Scientist: The target is a DUF424 domain-containing protein from Archaea: MPIRMKVYHRGKETLVAAADADLIGKTFREGKLKIEVGKFYEGDVVTEEAFLDHLKLATIGNFVGKETIDAAKRGGYASDDGVLWIGGVPHAQYVLMIG

The starting minibinder is: RLRLSGRYQPPEMLRIIAESGDPEAVERFLILYQAVIEVTLTGDNPDATFAAFRRLRRFFRRFLRRLRRRR

Folding the sequences together gives this model.
């Protein structure tokens, strides 16, 4: 499954927004929770290796879909405890802390 | 083990705060976490996304520093 990834920069922050390609353009609901997998995630198609390479520089990550999140888990940027399920679609977030 | 630096996910932060026995901190964190979820769900405003994550990160960092000083 291809991963779609869009990178945003502001000051010293880098946000990586990534989603499974087949989710782009869809909306998922569960109760009053809704996620729109829109332009925020609609970026370049990347390999898992390229995705994880960008995450090395990211200070914030925003991930949607099983394949994208499994890749993030393999790299140490997500874990099962950090997954929010919306309508059968997993969502995870990553924050870099500096102490 | 508490770390002041490293990779975190917001539900993990909530669990750490909840396990500390500080319900006021839990309530404050939930407000910040809901803001992160809302900007994520709308998906069109990277500036708002950066702002929400910065507020949540700052709160958690201050919380961890306070908790470690008490130990």
């Amino acid at each position: 499954m291809p991963i779609r990834m869009k990178v945003y920069h502001r000051g010293k922050e880098t946000l990586v927004a990534a989603a499974d390609a087949d989710l782009i353009g869809k909306t998922f609901r569960e109760g009053k929770l809704k996620i729109e997998v829109g332009k925020f995630y609609e970026g370049d198609v990347v390999t898992e290796e390229a995705f994880l390479d960008h995450l090395k520089l990211a200070t914030i990550g925003n991930f949607v879909g099983k394949e994208t999140i499994d890749a993030a888990k393999r790299g140490g940027y997500a874990s099962d405890d950090g997954v929010l399920w919306i309508g059968g679609v997993p969502h995870a977030q990553y924050v870099l802390m500096i102490g | 083990r508490l770390r002041l630096s490293g990779r975190y996910q917001p539900p993990e932060m909530l669990r750490i705060i909840a396990e500390s026995g500080d319900p006021e901190a839990v309530e404050r964190f939930l407000i910040l976490y809901q803001a992160v979820i809302e900007v994520t769900l709308t998906g069109d405003n990277p500036d708002a996304t950066f702002a929400a994550f910065r507020r949540l990160r700052r709160f958690f960092r201050r919380f961890l520093r306070r908790l470690r000083r008490r130990r």

Colleague: Every structure and binding outcome here is predicted from models of the complex, not measured.

Scientist: The first mutant is S5→E, at a binder loop serine resting against target I98. Does it improve the fit?

Colleague: No, predicted binding is about the same. Glutamate also lies against I98, so its charge apparently adds little. The starting design remains the reference, our best so far.

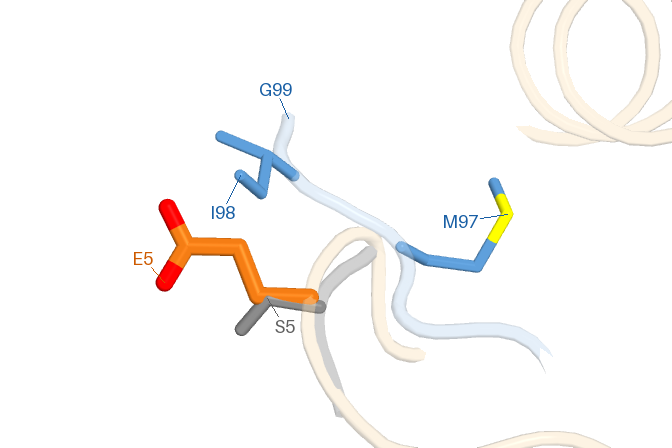
S5→E near target M97, I98 and G99, with the old side chain gray, the new one orange and target residues blue. Here and below, any dashes link polar atoms that lie close in one sampled model; a bond that most other predictions lack is treated as absent in the text.

Scientist: F50, in binder helix 3, touches target Y8, R10, E13, T14, L15 and I60. If the reference acquires F50→I, which way does binding move?

Colleague: Upward, the prediction says. Isoleucine gives up target Y8 and T14 but keeps the rest, while binder R54 settles against target E13. A smaller, branched hydrophobic residue may seat the helix better. This mutant becomes the reference.

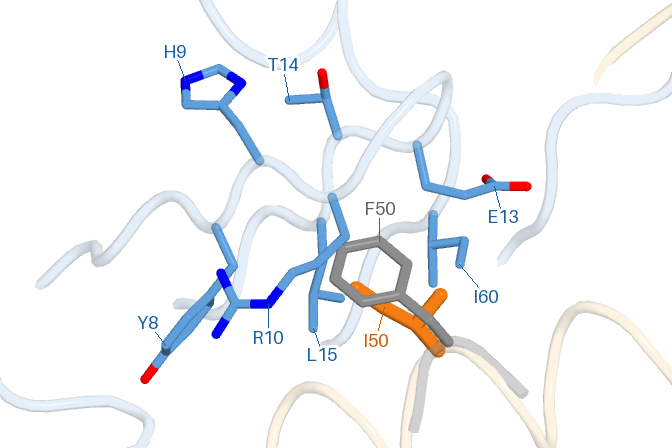
F50→I among target Y8, R10, E13, T14, L15 and I60.

Scientist: In the same helix, F53 meets target I60, Q93 and V95, and F60 meets target M97. With F53→W and F60→I, does the binder hold on any differently?

Colleague: Yes, its predicted hold weakens. Both positions keep their partners, and W53 adds a hydrogen bond to Q93, but binder Q9 loses its bond to that residue's backbone. The larger ring may disturb its surroundings, though either change could be responsible.

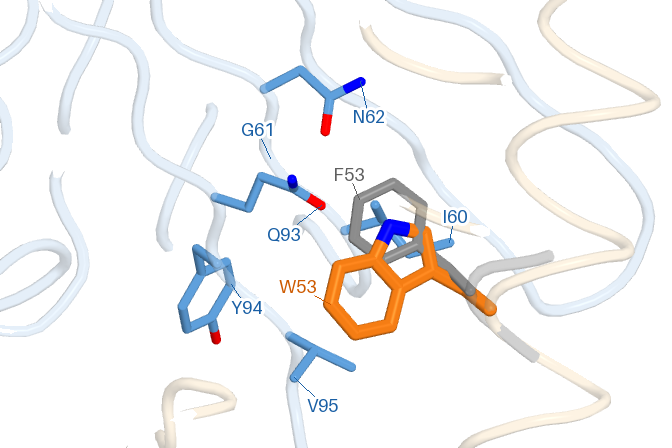
F53→W beside target I60, Q93 and V95.

Scientist: M13, in binder helix 1, only grazes target V95. Does M13→R make a better or a worse binder?

Colleague: A worse one, as modelled. Arginine hydrogen-bonds to the V95 backbone and reaches target M97, but binder Y8 loses its backbone bond to V95, and binder L4 and S5 lose their bonds to target G99. Arginine may be displacing the binder's loop.

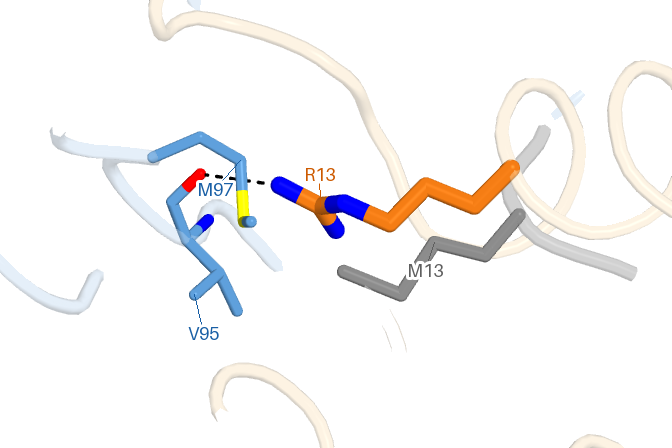
M13→R near target V95 and M97.

Scientist: P46, in binder helix 3, sits against target Y8 and F40. Would P46→N compromise the hold?

Colleague: Yes, predicted binding falls sharply. Asparagine touches Y8 but not F40, and binder T49 leaves target L15. Proline's rigid, nonpolar ring probably suits this aromatic patch better than a polar amide does, and may steady the start of the helix.

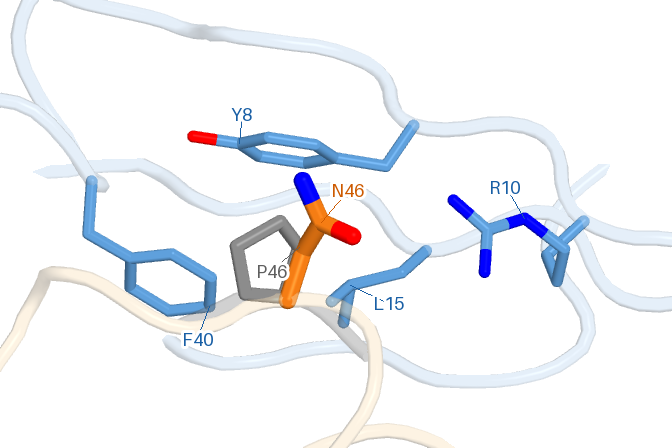
P46→N with target Y8, R10, L15 and F40.

Scientist: Binder F53 lies on target I60, Q93 and V95, while binder R61 touches target M97 and hydrogen-bonds to the I98 backbone. Do F53→R and R61→W improve complementarity?

Colleague: No, binding is predicted to be far worse. R53 hydrogen-bonds to target N62 and Q93, and W61 keeps M97 but loses the backbone bond. Placing a charge against hydrophobic I60 and V95 is plausibly costly, although the effects of the two changes cannot be separated.

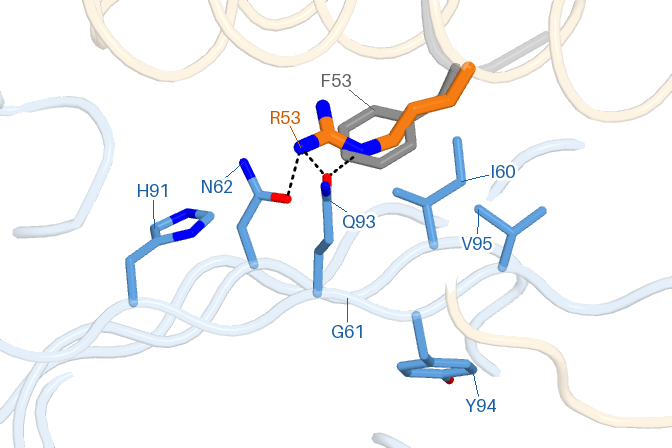
F53→R among target I60, N62, Q93 and V95.

Scientist: In binder helix 2, L41 contacts target L33, I35 and I86 and shares a backbone hydrogen bond with E36, which binder T42 just brushes. Where would L41→F with T42→R take binding?

Colleague: Upward, by prediction. F41 keeps I35, I86 and the backbone bond, and trades L33 for target K34 and H91. R42 still hardly meets E36. The broader ring covering more surface is a plausible explanation, but neither change is tested alone. Both enter the reference.

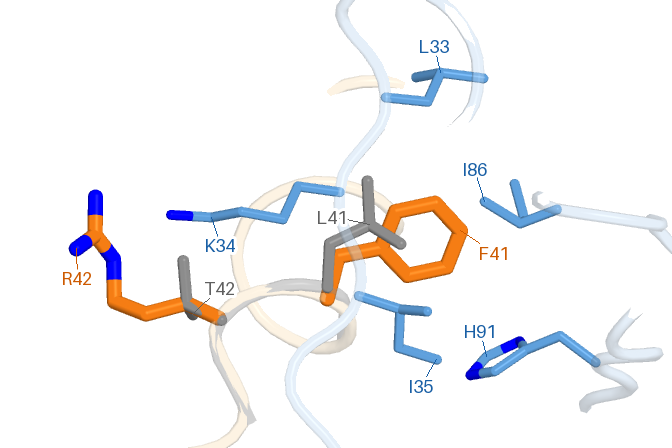
L41→F and T42→R with target L33, K34, I35, I86 and H91.

Scientist: Binder R15, in helix 1, now has no lasting contact. R57, in helix 3, forms a salt bridge with target E13 and lies along V95 and M97. Do R15→Y and R57→L alter the hold?

Colleague: Yes, it is expected to loosen. Y15 finds no partner, and L57 keeps the hydrophobic contacts without the salt bridge. Binder Q9 also loses bonds to the target backbone. The missing charge pair is a likely cause, though Y15 may contribute.

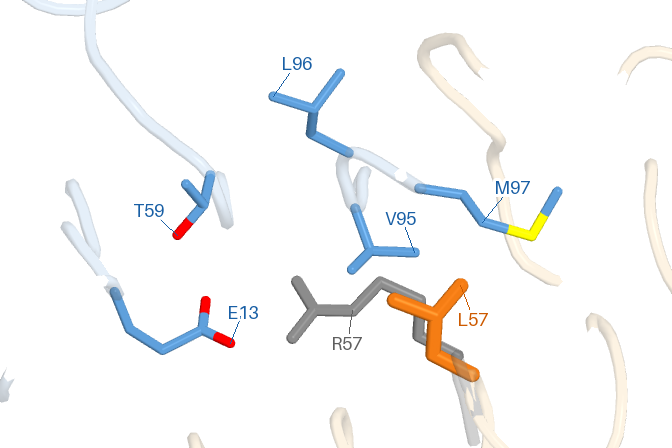
R57→L near target E13, V95 and M97.

Scientist: Binder D47, in helix 3, forms a salt bridge with target R10, and binder F53 covers target I60, Q93 and V95. Is a mutant with D47→Y and F53→R better or worse?

Colleague: Far worse in the prediction, with no reliable placement on the target, so I cannot describe new contacts. Removing a charge pair while putting charge on a hydrophobic patch could hurt at both sites.

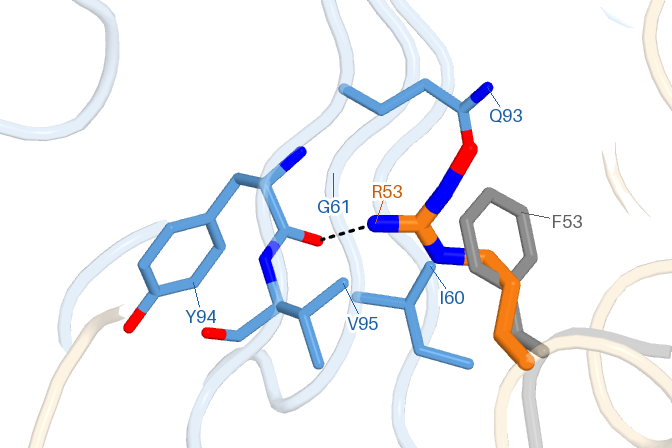
F53→R with target I60, Q93 and V95.

Scientist: Would Y33→V with D47→Q weaken the hold? Y33, in binder helix 2, skims target L84 and Q93, and D47 has that bridge to R10.

Colleague: Yes, the computed loss is large. V33 has no stable contact, and Q47 replaces the salt bridge with a hydrogen bond. Binder T40 also loses target N62 and Q93. A neutral amide may be a poor substitute for the acid, or valine may unsettle helix 2, or both.

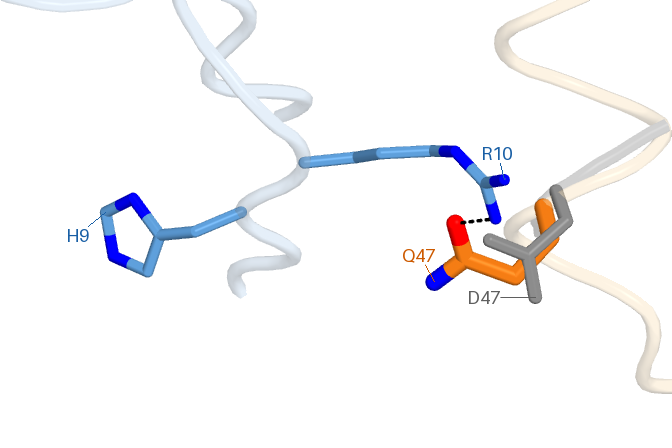
D47→Q beside target H9 and R10.

Scientist: T49, in binder helix 3, rests on target L15 and F40. Does T49→V improve the match?

Colleague: Yes, predicted binding improves, with the same partners. Valine has nearly threonine's shape but carries a methyl in place of the hydroxyl, which probably suits these nonpolar neighbours by avoiding the burial of a polar group. The reference now includes V49.

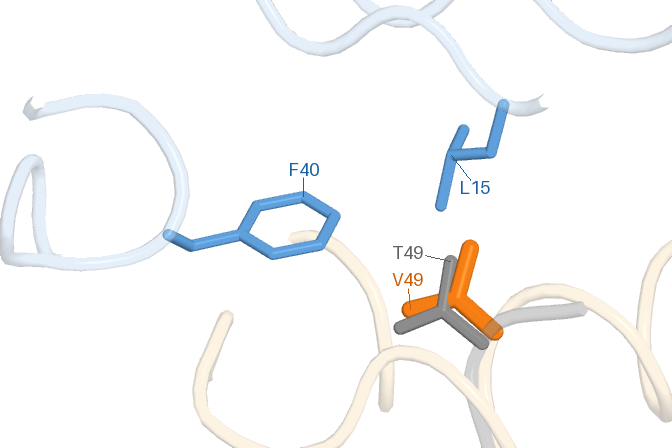
T49→V against target L15 and F40.

Scientist: Binder S5 now hydrogen-bonds to the backbone of target G99, while L56, in binder helix 3, has no regular target partner. Which way would S5→E with L56→I move binding?

Colleague: Downward, according to the model. E5 loses that bond and leans on target I98, and I56 stays out of contact. S5→E makes little difference in the starting design, but serine lacks the G99 bond there, so we cannot simply blame L56→I.

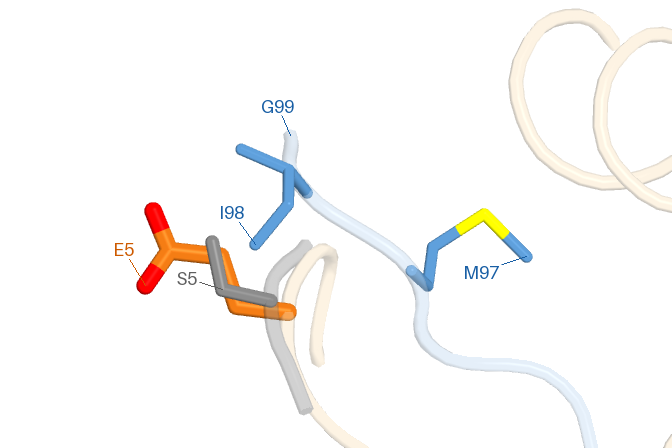
S5→E beside target M97, I98 and G99.

Scientist: The binder's own Y8, in the loop, pairs its backbone with target V95 and lies against M97. Does the Y8→V mutant grip any differently?

Colleague: Yes, its modelled grip is weaker. Valine preserves both interactions, yet binder L4, S5 and R65 all lose their hydrogen bonds to target G99. The larger tyrosine may help position the target's tail for those bonds.

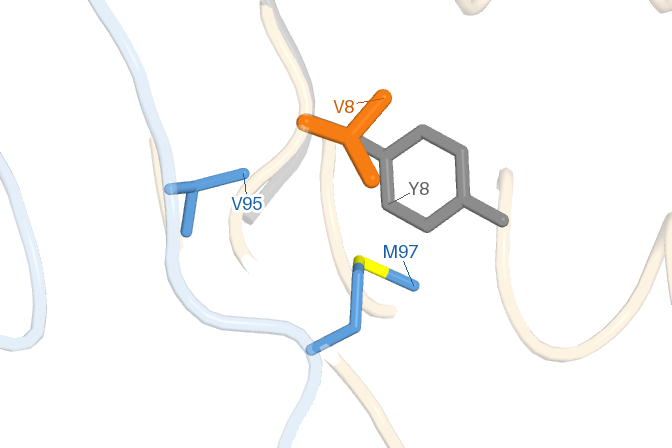
Y8→V next to target V95 and M97.

Scientist: Binder R42 scarcely reaches target E36, and R65, in helix 3, hydrogen-bonds to the backbone of target G99. Do R42→S and R65→M give a better or a worse binder?

Colleague: A worse one is predicted. S42 remains marginal, and M65 has no steady partner, though binder R61 picks up a bond to G99. Methionine's side chain cannot donate a hydrogen bond, which may matter, but a contribution from S42 is possible.

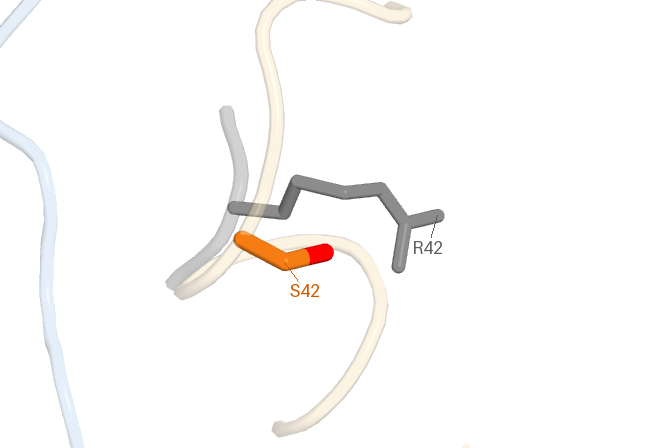
R42→S, with no target residue near enough to draw.

Scientist: Binder loop residue G6 pairs backbones with target M97, and I37, in helix 2, lightly touches target L33 and L84. Would G6→F with I37→E compromise binding?

Colleague: Yes, it is expected to weaken. F6 keeps the backbone bond without gaining any packing, and E37 only grazes L84. Binder S5 and Q9 lose bonds to the backbone of target G99 and Q93, respectively. Bulk in the loop or charge near the leucines could explain it.

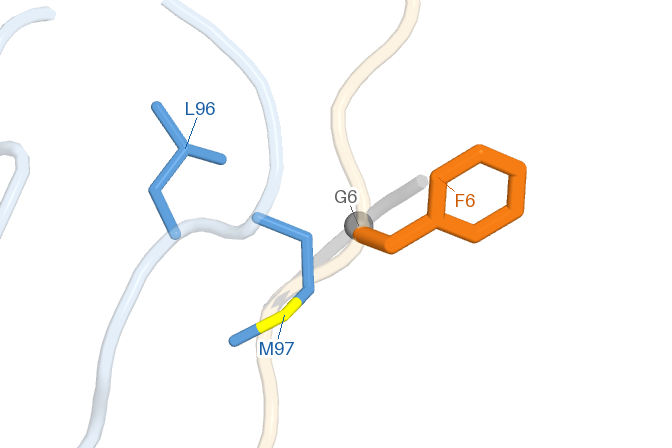
G6→F near target L96 and M97.

Scientist: Binder F41 now contacts target L33, K34, I35, I86 and H91, and has its backbone bond to E36. Does F41→P improve the fit?

Colleague: No, computed binding worsens. Proline loses all of these and meets target F40 instead, while binder T40 loses target N62 and Q93. Proline is smaller and has no backbone NH to donate, so it probably both uncovers the patch and distorts this end of helix 2.

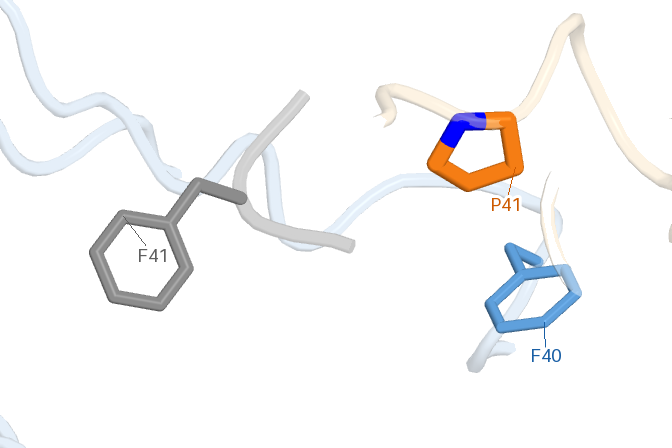
F41→P near target F40, with the old binder overlaid on the new pose.

Scientist: R58, in binder helix 3, has no consistent contact with the target. If it changes, R58→D, where does binding go?

Colleague: Probably nowhere, as the prediction stays about level. Aspartate also finds no partner, so the charge reversal is presumably tolerated because it lies outside the interface. The reference keeps R58.

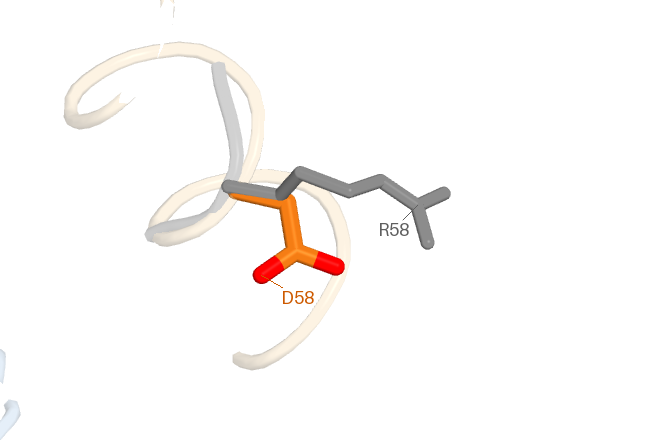
R58→D, with no target residue within drawing range.

Scientist: P23, in binder helix 2, also lacks a steady target contact. Does the binder hold on differently with P23→R?

Colleague: Not really, the predicted hold is comparable. R23 stays off the target, which may explain the tolerance. Binder R15 gains a salt bridge to target D81, and binder R61 a bond to target G99, without evident benefit. The reference keeps P23.

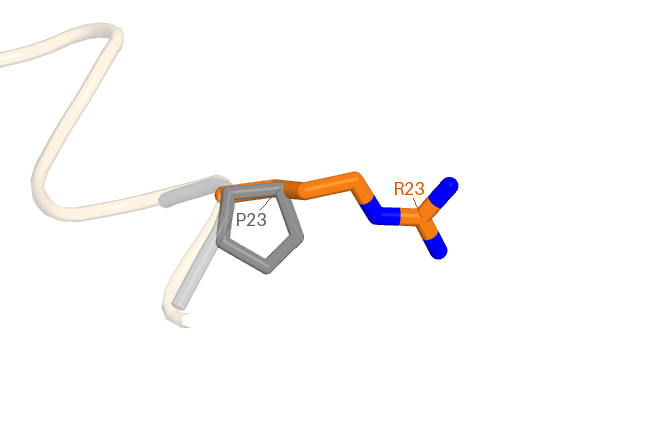
P23→R, with no target residue close enough to show.

Scientist: Which design is best overall?

Colleague: The one carrying F50→I, L41→F, T42→R and T49→V, which is predicted to bind far better than the start: RLRLSGRYQPPEMLRIIAESGDPEAVERFLILYQAVIEVTFRGDNPDAVIAAFRRLRRFFRRFLRRLRRRR

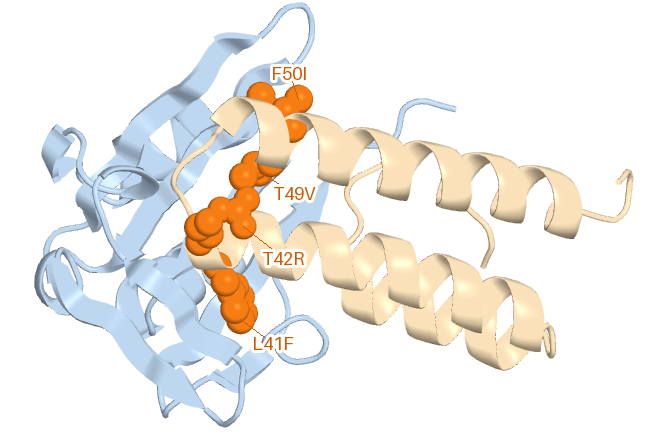
The whole final complex, with the target pale blue, the binder pale orange and side chains that differ from the start as orange spheres.

Scientist: What does this target want from a binder?

Colleague: The predictions favor well-sized nonpolar side chains along helix 3: proline at 46 against target Y8, valine at 49 against L15 and F40, isoleucine at 50 against L15 and I60, and phenylalanine at 53 over I60 and V95. Complementary charges flank them, with binder D47 facing target R10, and binder R54 and R57 facing target E13.

In helix 2, the favored design has F41, introduced together with R42, spreading across target I35, I86 and H91, while binder T40 hydrogen-bonds to target Q93. The binder loop from L4 to Y8 bonds along the target backbone at V95, M97 and G99, binder Q9 anchors at target S79, G82 and Q93, and binder R61 and R65 help secure the target's tail.

The predictions argue against asparagine at binder position 46, proline at 41, valine at 8 and arginine at 13. They also disfavor arginine at 53 and removing the charges at 47 or 57, though that evidence comes only from paired changes. A new hydrogen bond is no assurance of better predicted binding when existing contacts are lost along with it.